Scientist: The target is mobilization protein MobC from Pseudomonas: MAKQKTFTQKELEAARQKLTELPDLSQDKLSQAEVLQSLKAEIVELCTAKGYTVTEVKQALADVGMNVTAKEITELTSSRKRAAPRVKAQTA

The starting nanobody, numbered sequentially, is: QVQLQESGGGLVQAGGSLRLSCAASGSSGGFLAMGWYRQAPGKQRELVAHSLLSILERYADSVKGRFTISRDNAKNTVYLQMNSLKPEDTAVYYCNALRFESGNFLRSYWGQGTQVTVSS

Computed backbone of the complex, before any changes:
Amino acid sequence: MAKQKTFTQKELEAARQKLTELPDLSQDKLSQAEVLQSLKAEIVELCTAKGYTVTEVKQALADVGMNVTAKEITELTSSRKRAAPRVKAQTA
Amino acid sequence: QVQLQESGGGLVQAGGSLRLSCAASGSSGGFLAMGWYRQAPGKQRELVAHSLLSILERYADSVKGRFTISRDNAKNTVYLQMNSLKPEDTAVYYCNALRFESGNFLRSYWGQGTQVTVSS
């Protein structure tokens, strides 16, 4: 079970702000795998809200030097949905 | 080797507009993201706007509807149009660009910053 602790109002606001921020990609030396994981929500948005196909997303990533297979992109979008809603940021 | 050159900062009255530009040199392109951060005295640096893959644009809540980011990938340049400026927008604005380099690691590049001062 996830460990539950109490949070102050300030801690809840900080967590909420962090969830709405863009991924922190400003650090040097992130690998492609780390970057791909950090962009999970954005890739899902491309596929769902922007109507991009997996092939189009793959090409966009390739244009910036990320060599990601269609299977990896599909798994990333499925992993977000397959992750049971029990442990996402909504556990409060 | 990648260098970011910022321009467009300055002093402006509240309600006014500025347009920041940041041109990247030393690379033929391929930036995963380009964007703008800002830091006011005594505050932490914060993200202002981010253009990811030239497709997804994100904004800090405090600037939504007032600021617009855009990219020109052919020129490796990112712009920030800042409208309806407020004194609380006063900060040093930093251009940031992200690019995969040798060894397939993402590298972050920063400009030296440009001062934006909004007088009341």

All structures and binding outcomes here are computed, with no experiment behind them.

The first mutant carries p.Leu52Trp, p.Ile55Phe and p.Arg107Ser. In CDR2, Leu52 rests on target Leu39 and Glu42, and Ile55 on target Leu46 and Tyr52; Arg107, in CDR3, grazes target Asp28. What happens?

Colleague: It is predicted to impair binding severely, leaving no reliable pose. Two larger rings may crowd CDR2 against the helical surface. The starting design remains the incumbent, our best so far.

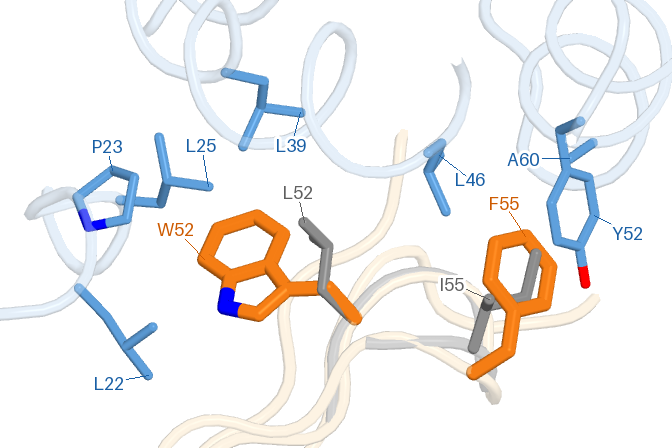
Replacements p.Ile55Phe and p.Leu52Trp overlaid on the earlier pose, with old side chains gray, new ones orange, and target residues, including Leu39, Leu46 and Tyr52, blue. In every panel, a dashed line is a polar contact in that particular model; the description keeps to bonds found in a majority of the models.

Scientist: What about p.Ala33Ile, p.Leu106Trp and p.Ser108Arg? Ala33, in CDR1, has no steady contact. Leu106 touches target Leu30 and Val35, with a backbone hydrogen bond to that leucine; Ser108 skims target Ser26 and Asp28.

Colleague: Together they are predicted to improve binding and become the incumbent. Ile33 reaches target Leu39, Arg108 bonds backbone to backbone with target Asp28, and Trp106 keeps its bond while adding target Gln32, Val64, Gly65 and Met66. The pose shifts, bringing binder His50 into a hydrogen bond with target Glu42. Fuller hydrophobic coverage probably helps, though no replacement is isolated.

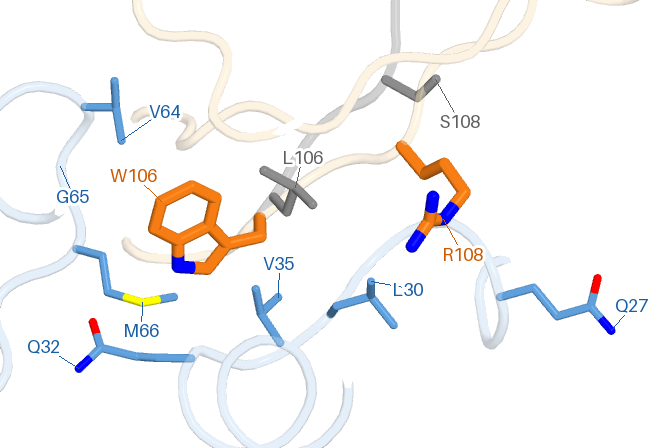
Replacements p.Leu106Trp and p.Ser108Arg beside target Leu30, Val35 and Met66.

Scientist: Next come p.Ile33Leu, p.Leu53Tyr and p.Phe105Trp. Ile33 meets target Leu39, Leu53 covers target Ala60 and Val64, and Phe105 lies against target Lys29.

Colleague: This is predicted to impair binding. Leu33 keeps its partner, Trp105 adds target Leu30 and Ser31, and Tyr53 trades target Ala60 for Asp63. A polar-tipped ring may suit that nonpolar spot less well.

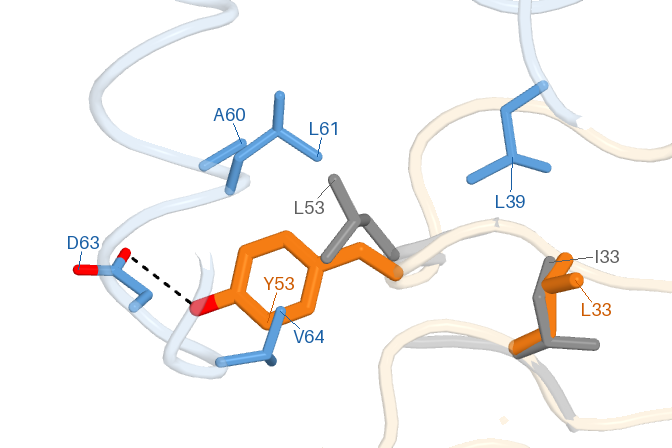
Replacements p.Leu53Tyr and p.Ile33Leu near target Leu39, Ala60, Asp63 and Val64.

Scientist: And p.Leu56Tyr with p.Leu98Pro? Leu56 lies along target Glu42, Glu45, Leu46 and Lys50, while Leu98 touches target Val35.

Colleague: The pair is predicted to impair binding greatly, and no dependable pose emerges. Proline removes a backbone hydrogen-bond donor and could distort the base of CDR3; tyrosine may also fit poorly.

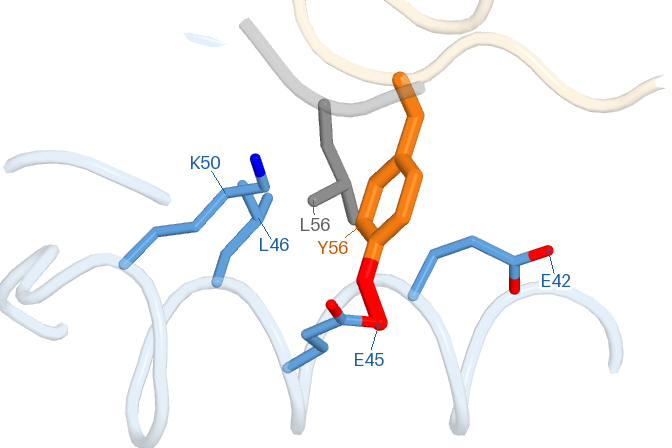
Replacement p.Leu56Tyr with target Glu42, Glu45, Leu46 and Lys50.

Scientist: Take p.Leu32Met, p.Leu53Met and p.Trp106Leu. Leu32 touches target Leu39 and Val64, Leu53 target Ala60 and Val64, and Trp106 spans the patch from target Leu30 to Met66.

Colleague: They are predicted to impair binding sharply, with no trustworthy pose. Leucine served at 106 initially, so losing the ring while placing flexible methionines nearby may be what unsettles the packing.

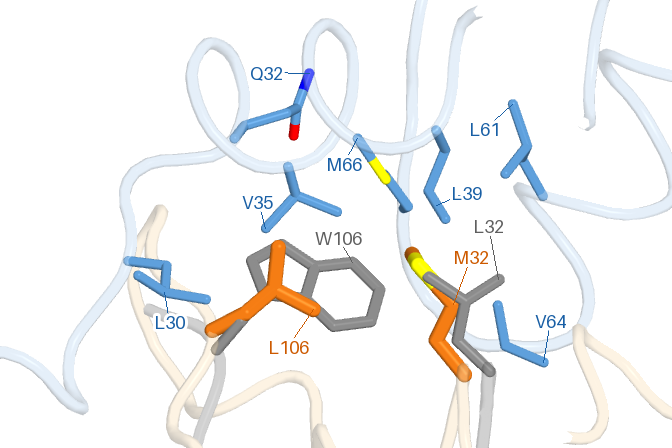
Replacements p.Trp106Leu and p.Leu32Met near target Val35, Leu39 and Val64.

Scientist: How about p.Gly30Lys and p.Ile55Leu? Gly30 only brushes target Val64, and Ile55 sits on target Leu46 and Tyr52.

Colleague: These are predicted to improve binding, so both join the incumbent. Lys30 settles against target Val64, while Leu55 retains only target Tyr52. Lysine may supply packing that glycine cannot, or steady CDR1, but the credit cannot be divided.

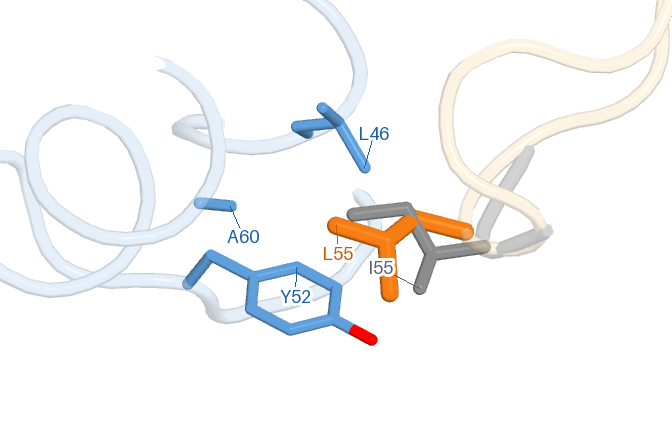
Replacement p.Ile55Leu with target Leu46, Tyr52 and Ala60.

Scientist: Consider p.Phe100Tyr and p.Phe105Trp. These CDR3 rings touch target Gly65 and Lys29, respectively.

Colleague: Predicted binding is essentially unchanged, and the incumbent stays. Tyr100 keeps the same partner, and Trp105 extends to target Leu30 and Ser31. Both sites seem to accept another aromatic without benefit.

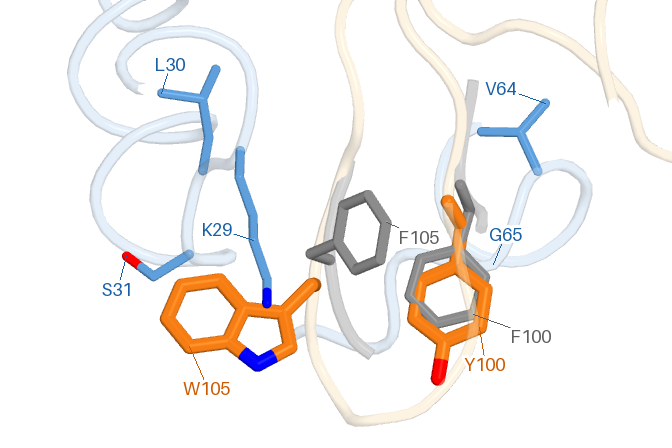
Replacements p.Phe105Trp and p.Phe100Tyr beside target Lys29, Leu30, Ser31 and Gly65.

Scientist: What of p.Phe31Leu, p.Leu98Glu and p.Phe105His? Phe31 grazes target Val64, Leu98 meets target Val35, and Phe105 meets target Lys29.

Colleague: The combination is predicted to impair binding drastically; no convincing pose remains. Putting a charge against a hydrophobic valine is a plausible cause, though the other replacements may contribute.

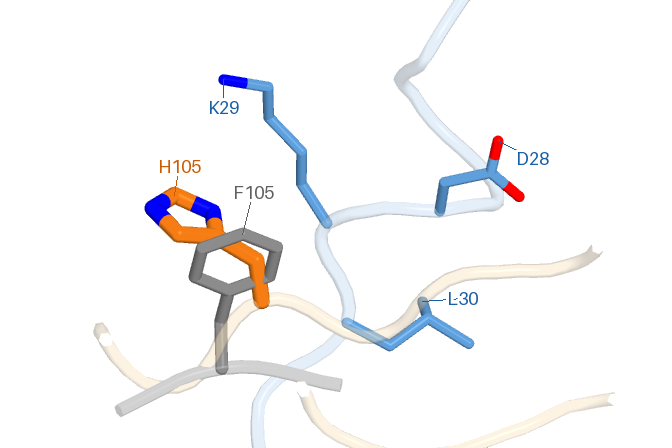
Replacement p.Phe105His near target Asp28, Lys29 and Leu30.

Scientist: Now p.Leu32Pro, p.His50Tyr and p.Leu52Arg. Leu32 contacts target Leu39 and Val64. His50 hydrogen-bonds to target Glu42, which Leu52 also touches.

Colleague: This mutant is predicted to impair binding heavily and has no reliable placement. Arginine could in principle pair with the glutamate, but the added bulk, or proline reshaping CDR1, may outweigh that.

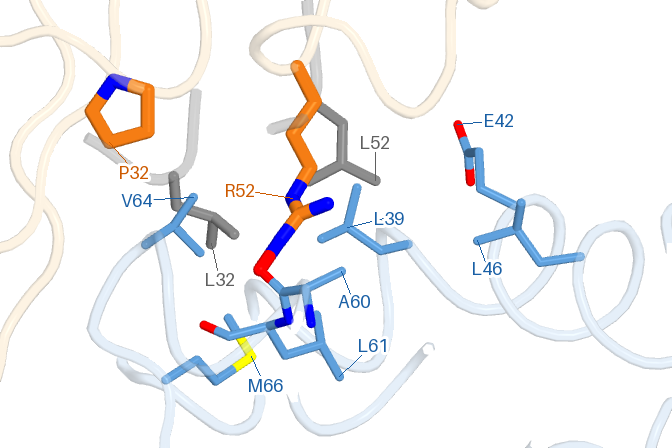
Replacements p.Leu52Arg and p.Leu32Pro near target Leu39, Glu42 and Val64.

Scientist: Then p.Phe100Trp, p.Trp106Thr and p.Arg107Lys? Phe100 touches target Gly65, Trp106 covers the patch around target Val35 and Met66, and Arg107 skims target Asp28.

Colleague: Binding is predicted to stay about level, so the incumbent holds. Thr106 gives up most of the patch but bonds to the backbone of target Asp28 and Leu30; Lys107 still skims that aspartate. Trp100 spreads over target Ser31, Gln32 and Met66 and bonds to the target's Gly65 backbone. One tryptophan apparently compensates for the other.

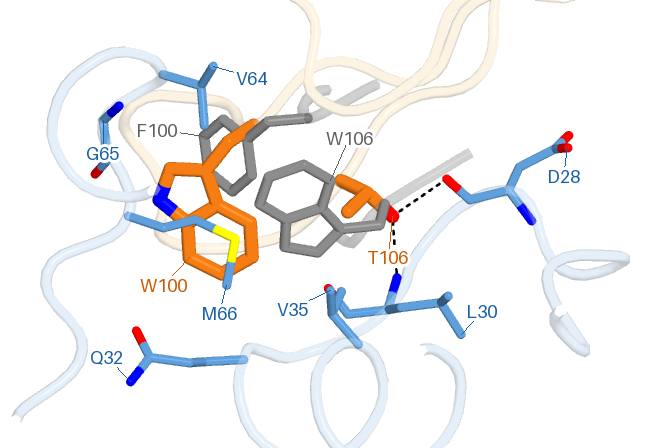
Replacements p.Trp106Thr and p.Phe100Trp with target Asp28, Leu30, Gln32, Gly65 and Met66.

Scientist: Suppose we take p.Leu53Asn, p.Leu98Phe and p.Trp106His. Leu53 covers target Ala60 and Val64, while Leu98 and Trp106 share target Val35.

Colleague: That is predicted to impair binding severely, without a credible pose. Two hydrophobic contacts become more polar, and phenylalanine may overfill position 98; any of these could matter.

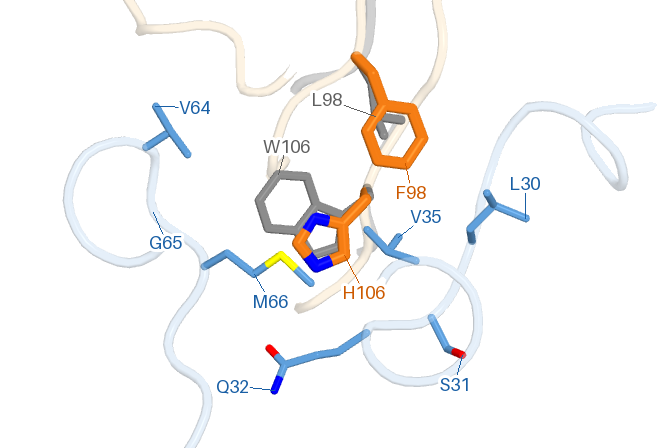
Replacements p.Trp106His and p.Leu98Phe around target Leu30, Val35 and Met66.

Scientist: And p.Leu52Pro with p.Phe100Tyr? Leu52 rests on target Glu42, and Phe100 on target Gly65.

Colleague: They are predicted to impair binding. Pro52 adds target Leu39, but Tyr100 only brushes the target, and binder Leu53 and Trp106 both lose target Val64. Since Tyr100 was tolerated earlier, proline altering CDR2 is the likelier cause.

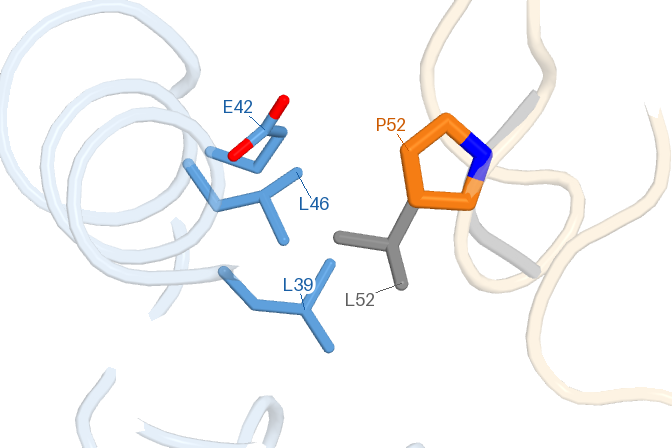
Replacement p.Leu52Pro beside target Leu39, Glu42 and Leu46.

Scientist: What about p.Leu32Met with p.Phe100Leu? Leu32 sits against target Leu39 and Val64, and Phe100 against target Gly65.

Colleague: This pair is predicted to impair binding, even though Met32 adds target Leu61 and Met66 and Leu100 keeps its partner. The contacts do not explain it; methionine's flexibility or the missing ring might.

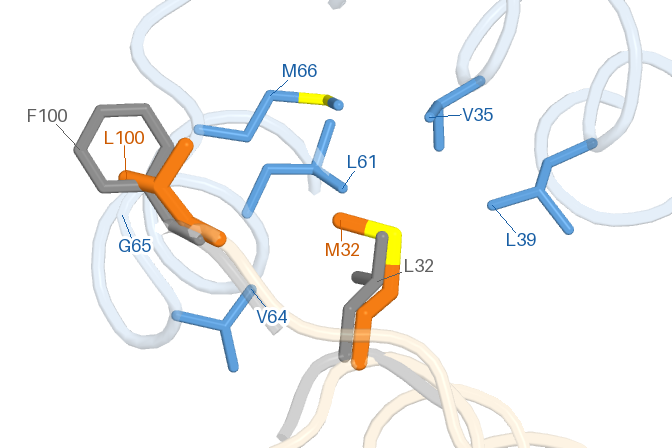
Replacements p.Leu32Met and p.Phe100Leu near target Leu39, Leu61, Gly65 and Met66.

Scientist: Next are p.Leu32Gln, p.Leu55Arg and p.Leu56Tyr. Leu32 touches target Leu39 and Val64, Leu55 target Tyr52, and Leu56 the helix from target Glu42 to Lys50.

Colleague: Replacing these leucines is predicted to impair binding greatly, leaving the pose unresolved. Glutamine and arginine probably pay a price for shedding water against largely nonpolar partners.

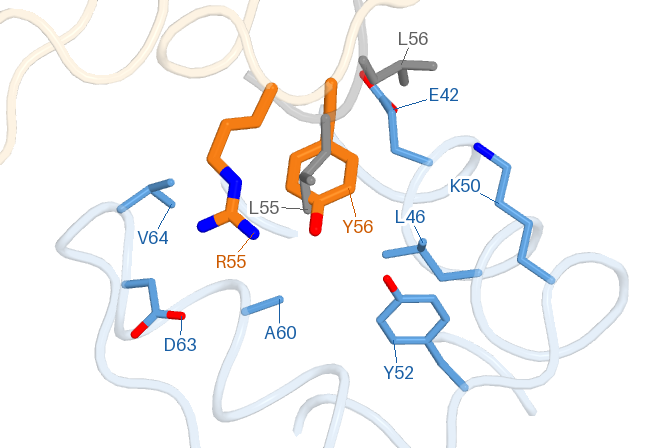
Replacements p.Leu56Tyr and p.Leu55Arg near target Glu42, Leu46, Lys50 and Tyr52.

Scientist: How do p.Phe100Asn and p.Trp106Phe fare? Phe100 meets target Gly65, and Trp106 stretches from target Leu30 across to Val64 and Met66.

Colleague: They are predicted to impair binding. Asn100 bonds to the target's Gly65 backbone. Phe106 keeps its backbone bond but stops packing against target Leu30, Val64 and Gly65. This time no tryptophan at 100 fills in, which may explain the loss.

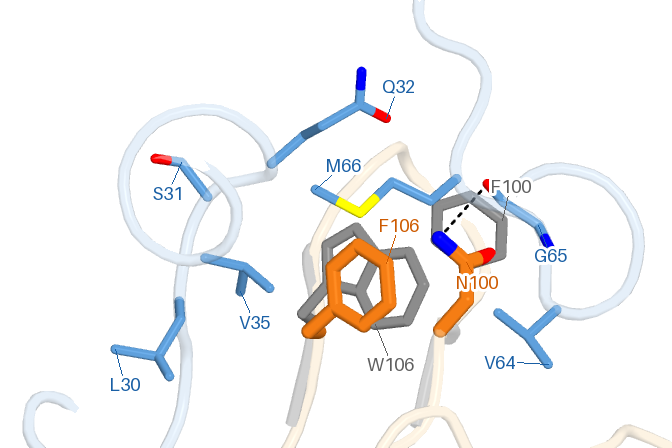
Replacements p.Trp106Phe and p.Phe100Asn with target Gln32, Val35, Gly65 and Met66.

Scientist: Consider p.Leu56His and p.Arg108Tyr. Leu56 contacts target Glu42, Glu45, Leu46 and Lys50; Arg108 leans on target Asp28 and bonds to its backbone.

Colleague: The two are predicted to improve binding, giving a new incumbent. His56 leaves target Lys50 but hydrogen-bonds to target Glu45, Tyr108 packs against target Leu30, and binder Leu55 gains a backbone bond to target Lys50. These gains seem to outweigh losing the bonds to target Asp28 and binder Arg58's salt bridge with target Glu45.

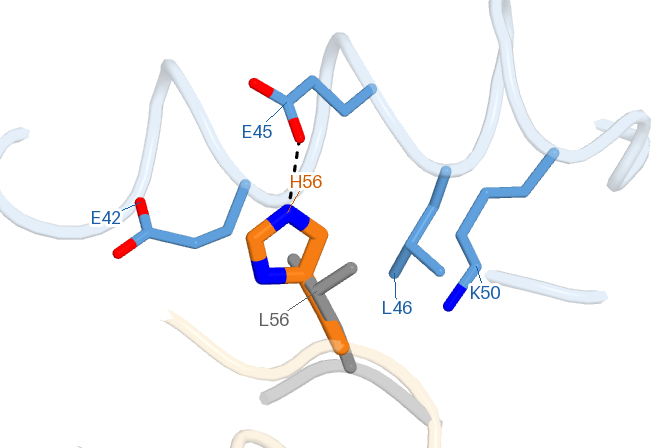
Replacement p.Leu56His beside target Glu42, Glu45, Leu46 and Lys50.

Scientist: Then p.His56Tyr, p.Phe100Pro and p.Phe105Met? His56 bonds to target Glu45, while Phe100 and Phe105 touch target Gly65 and Lys29.

Colleague: The set is predicted to impair binding. Tyr56 lies along the helix without that bond, Pro100 hardly reaches the target, and Met105 adds target Leu30 and Ser31. Binder Leu55 loses its backbone bond, and Trp106 its packing on target Leu30 and Val64, suggesting both loops sit less well.

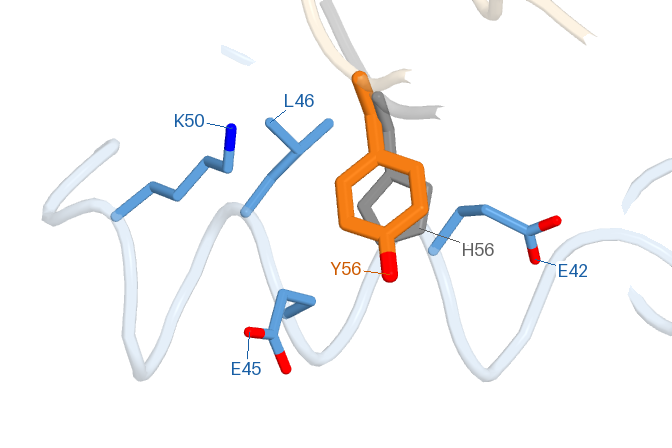
Replacement p.His56Tyr with target Glu42, Glu45, Leu46 and Lys50.

Scientist: And p.Leu55Asp with p.Arg107Ile? Leu55 now touches target Leu46 and has its backbone bond to target Lys50; Arg107 rests on target Asp28.

Colleague: These are predicted to impair binding. Asp55 exchanges those contacts for packing and a hydrogen bond with target Tyr52, and Ile107 moves to target Lys29. The new bond may not repay the lost hydrophobic contact, and a positive charge near target Asp28 is gone too.

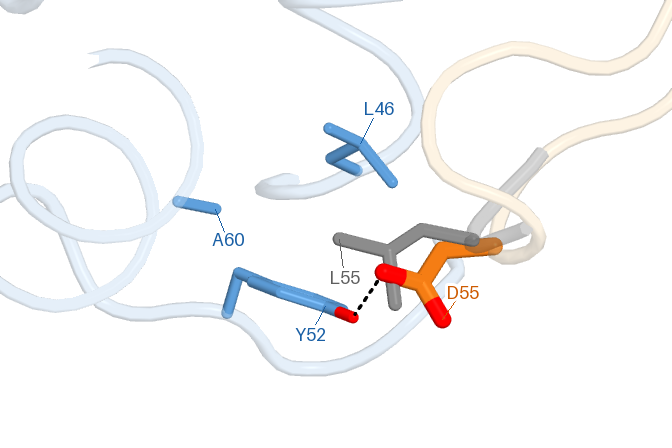
Replacement p.Leu55Asp near target Leu46, Tyr52 and Ala60.

Scientist: Which design is best overall?

Colleague: The incumbent, carrying p.Gly30Lys, p.Ala33Ile, p.Ile55Leu, p.Leu56His, p.Leu106Trp and p.Ser108Tyr relative to the start. It is predicted to improve binding greatly, with moderate confidence in its interface: QVQLQESGGGLVQAGGSLRLSCAASGSSGKFLIMGWYRQAPGKQRELVAHSLLSLHERYADSVKGRFTISRDNAKNTVYLQMNSLKPEDTAVYYCNALRFESGNFWRYYWGQGTQVTVSS

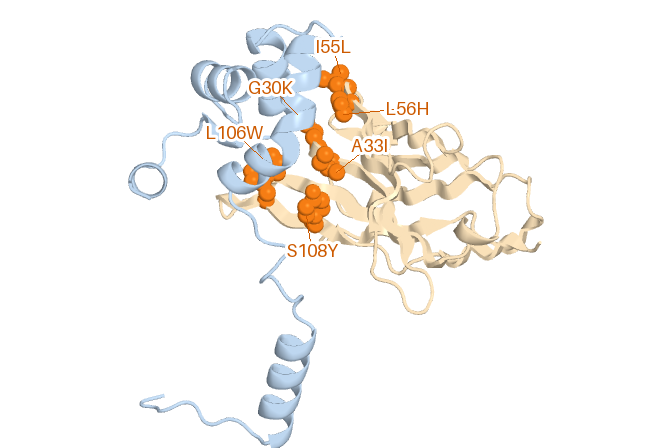
The final complex, with target pale blue, binder pale orange, and side chains differing from the start as orange spheres.

Scientist: So what does this target want from a binder?

Colleague: The predictions favor aliphatic side chains over its hydrophobic helical surface: binder Leu32 and Ile33 at target Leu39, Leu53 at target Ala60, Leu61 and Val64, Leu55 at target Leu46, and Leu98 at target Val35. They also favor a large aromatic near target Gln32 and Met66, supplied by binder Trp106, whose backbone pairs with target Leu30. Binder Lys30 and Tyr108 add packing on target Val64 and Leu30.

At the acidic edge they favor hydrogen-bond donors and positive charge: binder His50 and Arg58 for target Glu42, with Leu52 alongside, and His56 for target Glu45. Binder positions 100 and 105 tolerate other aromatics.

They disfavor proline in the contacting loops, polar or charged side chains replacing the packing leucines at 32, 53, 55 and 98, bulky rings at 52, 53 and 55, tyrosine at 56, and shrinking 106 without compensation. Every mutant combines replacements, so these preferences remain inferences.